Student: The target is the Drosophila thioredoxin reductase-like selenoprotein T homolog CG3887: EGEKEIPVTKFGQNIAPTMTFLYCYSCGYRKAFEDYVGLLGEKYPQIQVNGGNYDPPGLNYYLSKMIFALKIIIIVSVVSAVSPFTFLGLNTPSWWSHMQANKIYACMMIFFLGNMLEAQLISSGAFEITLNDVPVWSKLQTGRFPSPEVLFQIIDNHLQFTEKVQENPDFVK

The starting design is a 63-residue minibinder: QPPPGSLEDKIEKLNKRIEELEEENKGGFHSKFFQEYFRKNLAFVYHFFIVGDPKAALAAFLA

Where do they meet?

Tutor: The binder's first helix lies against the target's Tyr36, Leu39, Phe145 and Pro148, with charged residues alongside. Its second and third helices meet a largely hydrophobic stretch from target Trp95 to Met116. Every structure and binding change here is a computed prediction, not a measurement.

Student: In the second helix, Tyr37 rests on target Met116. How does Y37F change affinity?

Tutor: It probably lowers predicted affinity, so the starting design remains our baseline. The candidate has no reliable pose, but since only the hydroxyl is removed, that group may matter.

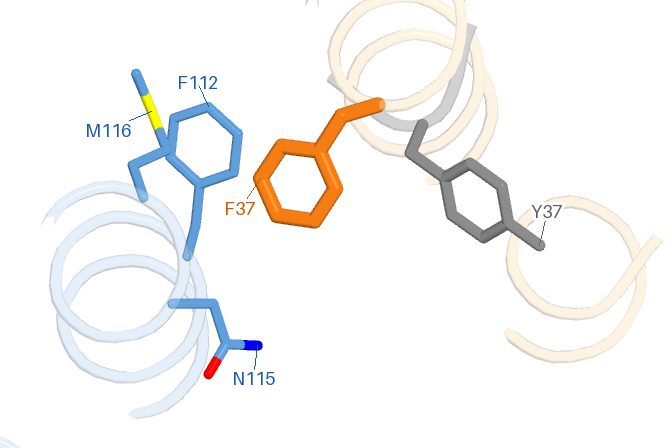
Y37F near target Phe112, Asn115 and Met116, with the old binder overlaid on the new pose, the old side chain gray, the new orange and target residues blue. In every panel, a dashed line is a polar contact in that particular model; the description keeps to bonds found in a majority of the models.

Student: Phe49, in the second helix, touches target Trp95 and Met99, while Pro54, in the third, touches target Asn102 and Tyr105. Does F49L+P54D make binding less effective?

Tutor: No, it is predicted to be about equally effective, and the baseline stays. Leu49 only grazes target His98, and Asp54 keeps target Tyr105. Elsewhere, binder Leu7 leaves target Lys43, while binder Leu14 gains target Leu39 and binder Phe29 gains target Ser123 and Ser124. Gains and losses may cancel.

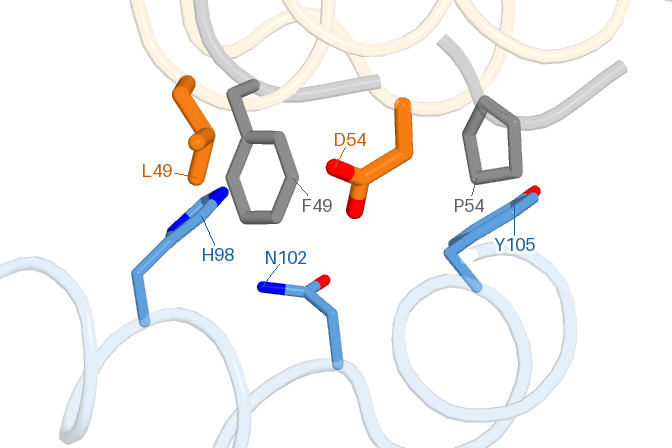
F49L+P54D near target His98, Asn102 and Tyr105, with the old binder overlaid on the new pose.

Student: Ile18, in the first helix, sits against target Phe145, and loop residue Gly52 brushes target His98. Is I18M+G52S a tighter or looser binder?

Tutor: Looser, by prediction, with no dependable pose. Flexible methionine may pack less firmly, or the loop may need glycine's backbone freedom; the two effects can't be separated.

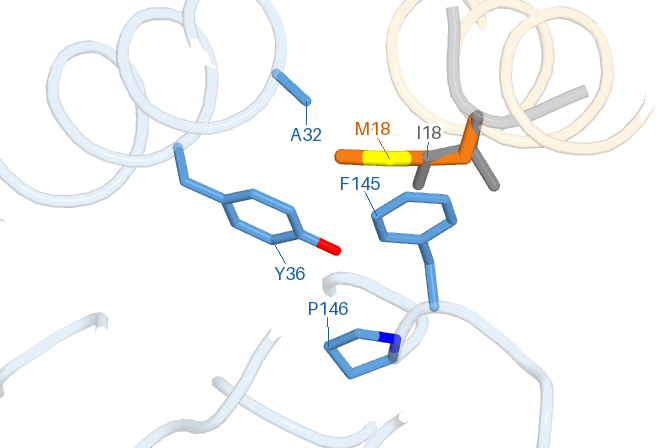
I18M among target Ala32, Tyr36, Phe145 and Pro146.

Student: Ile11, in the first helix, nestles among target Leu39, Pro148 and Phe152. Does I11G+F49V, which also replaces the ring beside target Trp95 and Met99, weaken or strengthen the association?

Tutor: It probably weakens the modelled association. The new contacts are uncertain, but both substitutions remove hydrophobic surface, and glycine tends to destabilize helices.

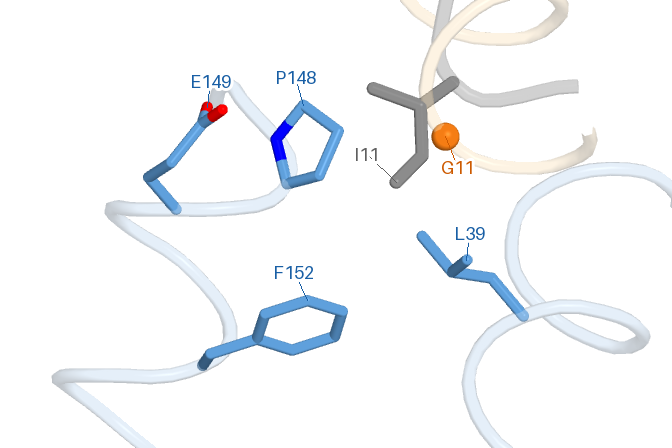
I11G beside target Leu39, Pro148, Glu149 and Phe152.

Student: A turn along, Leu14 contacts target Asp35, Tyr36 and Pro148. Would you expect L14I to loosen the hold?

Tutor: No, the expected hold is about the same, so leucine stays. The pose is unresolved, though a similarly sized hydrocarbon plausibly does the same job.

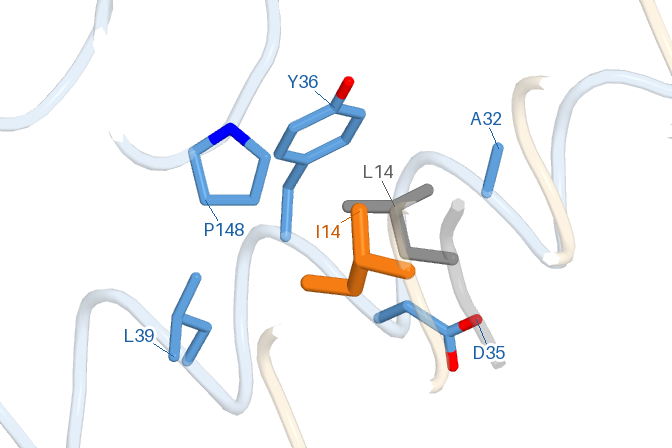
L14I among target Asp35, Tyr36, Leu39 and Pro148.

Student: Early in that helix, Leu7 leans on target Leu39 and Lys43. With L7E, would the binder hold more firmly?

Tutor: No, probably less firmly, according to the prediction. No clear pose emerges, but glutamate may sacrifice nonpolar packing and bring a like charge near target Glu42.

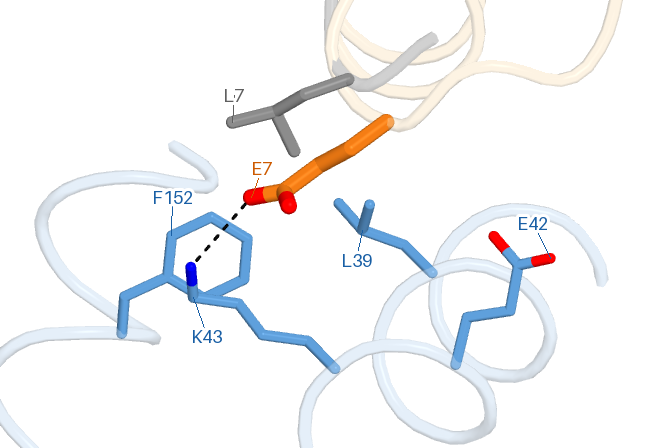
L7E near target Leu39, Glu42, Lys43 and Phe152.

Student: How does L14K+F44L change affinity? Leu14 meets target Asp35, Tyr36 and Pro148, and Phe44, in the second helix, meets target Met109.

Tutor: It lowers computed affinity and leaves the pose uncertain. Partly burying lysine's charge could be costly, as could losing the aromatic ring, but neither substitution is isolated.

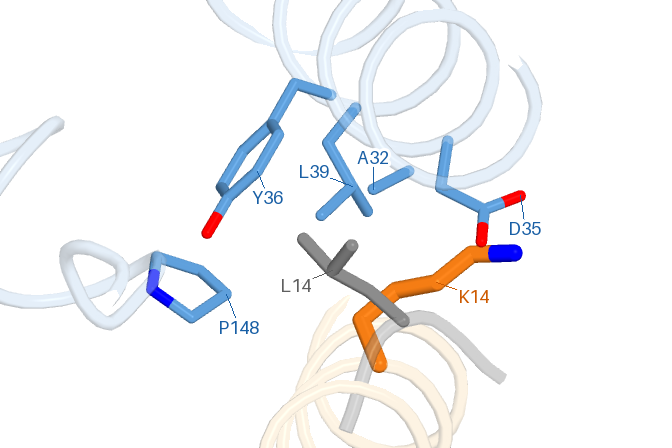
L14K among target Asp35, Tyr36, Leu39 and Pro148.

Student: Late in the first helix, Glu22 lies against target Arg144 and Phe145, forming a salt bridge with the former and a hydrogen bond to the latter's backbone. Leu7 touches target Leu39 and Lys43. Does L7I+E22D make binding less effective?

Tutor: No, predicted binding is about equal, and neither substitution is kept. Without a trustworthy pose, I can only suggest that preserving hydrophobicity at one position and negative charge at the other suffices.

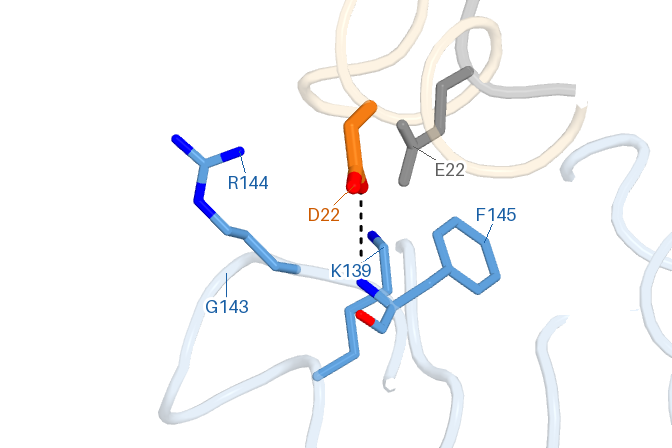
E22D near target Lys139, Gly143, Arg144 and Phe145.

Student: Back to Phe49, against target Trp95 and Met99. Is F49W tighter or looser than the baseline?

Tutor: Neither; modelled affinity roughly matches, so phenylalanine stays. The larger ring seems tolerated, though its placement is unclear.

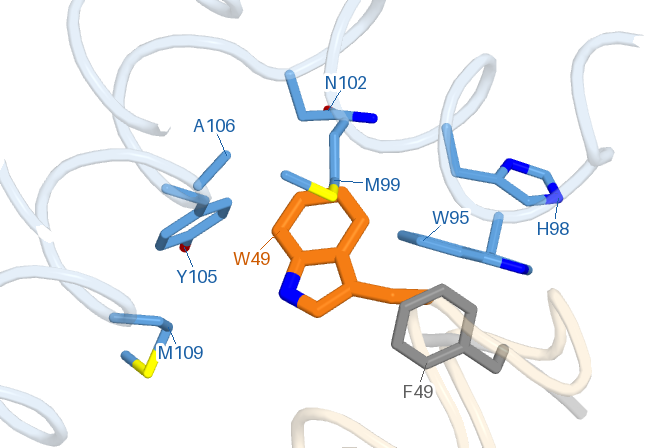
F49W near target Trp95, His98, Met99 and Met109.

Student: Ile18 rests on target Phe145. Does I18L weaken or strengthen the association?

Tutor: It is predicted to strengthen it, and this candidate becomes the baseline. Leu18 keeps target Phe145 and adds Tyr36, while binder Leu14 gains target Leu39. Leucine branches farther from the backbone than isoleucine, which may fit these two rings better, and it also suits a helix.

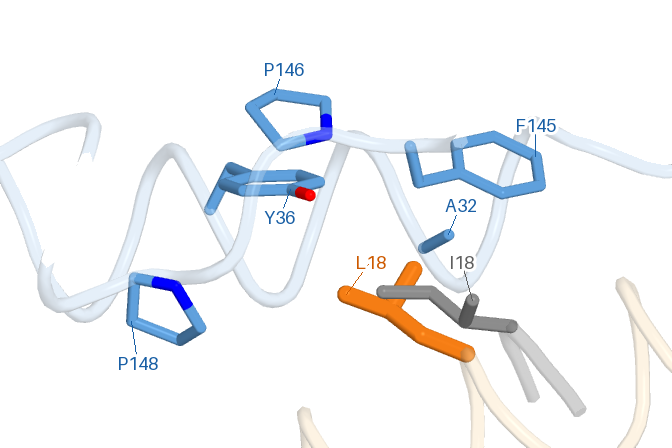
I18L among target Ala32, Tyr36, Phe145 and Pro148.

Student: In this baseline, loop residue Asn25 hydrogen-bonds to target Tyr29. Binder Tyr37 touches target Met116 and hydrogen-bonds to the backbone of target Phe112. Would you expect N25M+Y37I to loosen the hold?

Tutor: Yes, the predicted hold is far looser, with no settled pose. Neither new side chain can replace those hydrogen bonds. That fits the hint from Y37F, although either substitution could be responsible.

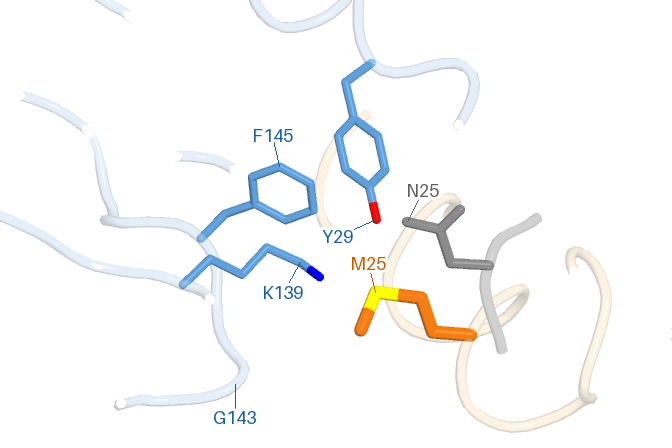
N25M near target Tyr29, Lys139, Gly143 and Phe145.

Student: Phe38, in the second helix, also lies on target Met116. With F38R, would the binder hold more firmly?

Tutor: Yes, more firmly in the model, so F38R joins I18L in the baseline. Arg38 still touches target Met116, so that contact doesn't explain the gain. Perhaps its long stem preserves packing while its charged tip suits the polar surroundings near target Gln120.

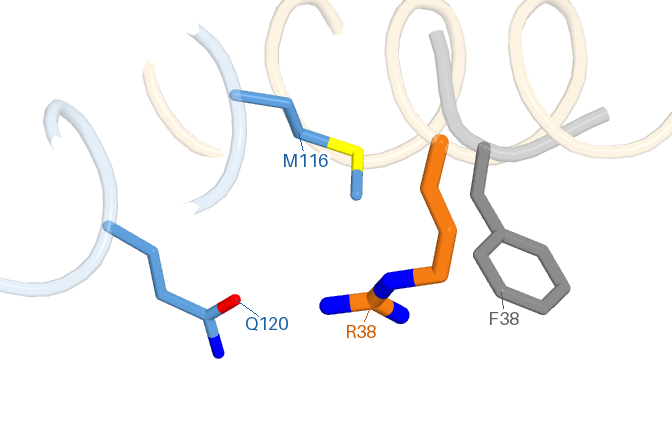
F38R beside target Met116 and Gln120.

Student: Arg17, in the first helix, touches target Lys31 and Ala32 and forms a salt bridge with Asp35. Phe61, in the third, meets target Phe112. How does R17S+F61Y change affinity?

Tutor: It raises predicted affinity, and both substitutions enter the baseline. Ser17 has no consistent target contact, and Tyr61 keeps target Phe112. New hydrogen bonds link binder Asn15 to target Glu149, the backbone at binder Lys26 to target Tyr29, and the backbones of binder Gly28 and target Ser123. The binder may settle differently, outweighing the lost salt bridge, but neither substitution can take sole credit.

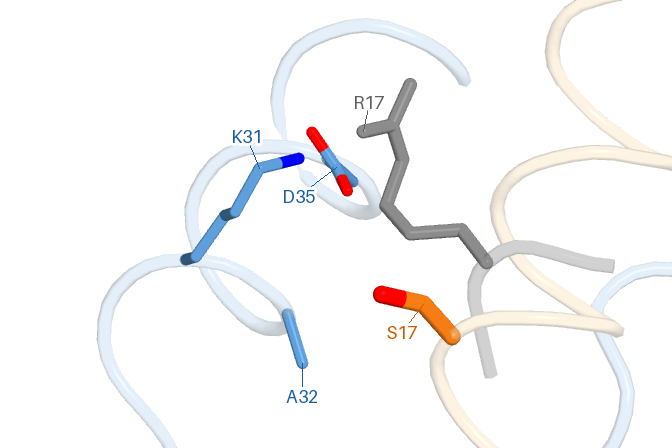
R17S beside target Lys31, Ala32 and Asp35.

Student: Leu7 now rests against target Glu42 and Lys43. Does L7F make binding less effective?

Tutor: Yes, it is computed to be less effective. Phe7 keeps both neighbors and adds target Leu39 and Phe152, and binder Gly27 and Gly28 gain backbone hydrogen bonds to the target loop around Cys27. However, binder Lys10 loses target Leu39, and binder Leu21 and Lys26 lose target Tyr29. The bulky ring may shift the helix, so added contacts need not mean a better fit.

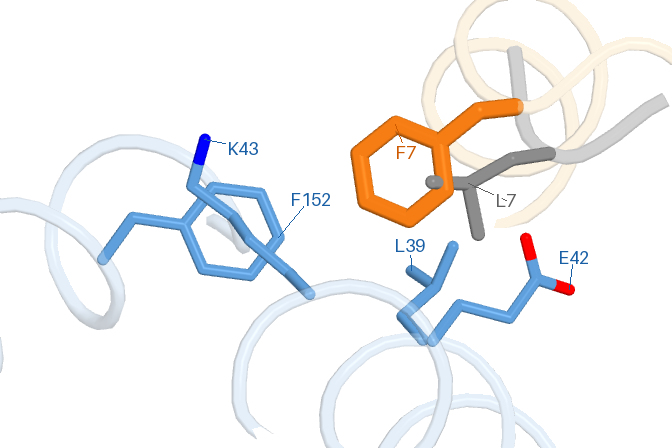
L7F among target Leu39, Glu42, Lys43 and Phe152.

Student: Leu7 still meets target Glu42 and Lys43, while Asn15, in the same helix, touches target Pro148 and hydrogen-bonds to Glu149. Is L7K+N15V tighter or looser than the baseline?

Tutor: Far looser, by prediction, and its placement is unreliable. Valine can't make that hydrogen bond, and lysine puts a charge where L7E hints that one is unwelcome. Either or both may contribute.

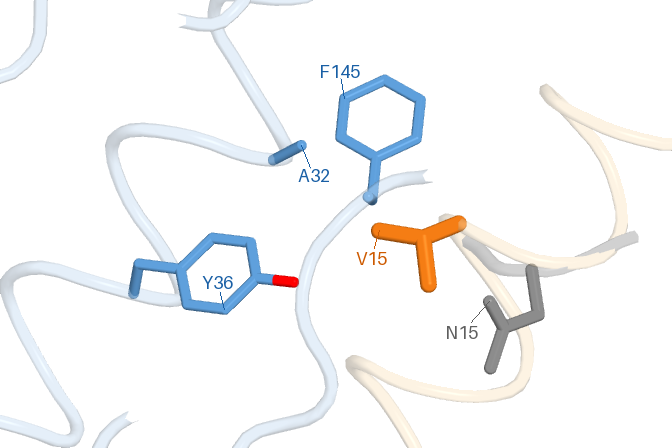
N15V with target Ala32, Tyr36 and Phe145, the old binder overlaid on the new pose.

Student: Which design comes out best overall?

Tutor: The one carrying R17S+I18L+F38R+F61Y: QPPPGSLEDKIEKLNKSLEELEEENKGGFHSKFFQEYRRKNLAFVYHFFIVGDPKAALAAYLA

It is predicted to bind far better than the start, with moderate confidence in its interface.

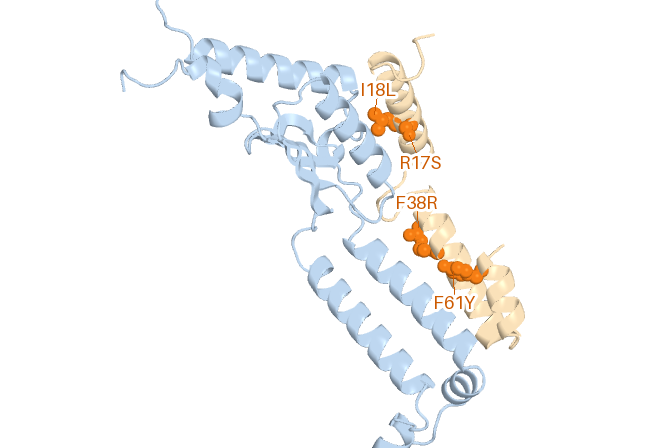
The final complex, with the target pale blue, the binder pale orange and side chains that differ from the start as orange spheres.

Student: So what does this target want from a binder?

Tutor: The predictions favor medium-sized aliphatic side chains at binder positions 7, 11, 14 and 18, especially leucine at 18 against target Tyr36 and Phe145. Around them, binder Lys10, Asn15 and Glu22 supply polar partners for target Glu42, Glu149 and Arg144, while the salt bridge from position 17 appears dispensable.

On the second helix, they favor tyrosine at 37 and arginine at 38, both against target Met116, with the arginine also hydrogen-bonding to target Gln120 in the final model. Binder aromatics at 44, 48, 49 and 61 cover the target surface from Trp95 to Phe112, though 49 tolerates some variation.

They argue against an aromatic ring at binder position 7, and probably against charge there. Paired substitutions add more tentative warnings against glycine at 11, charge at 14, and removing the hydrogen-bonding groups at 15, 25 and 37.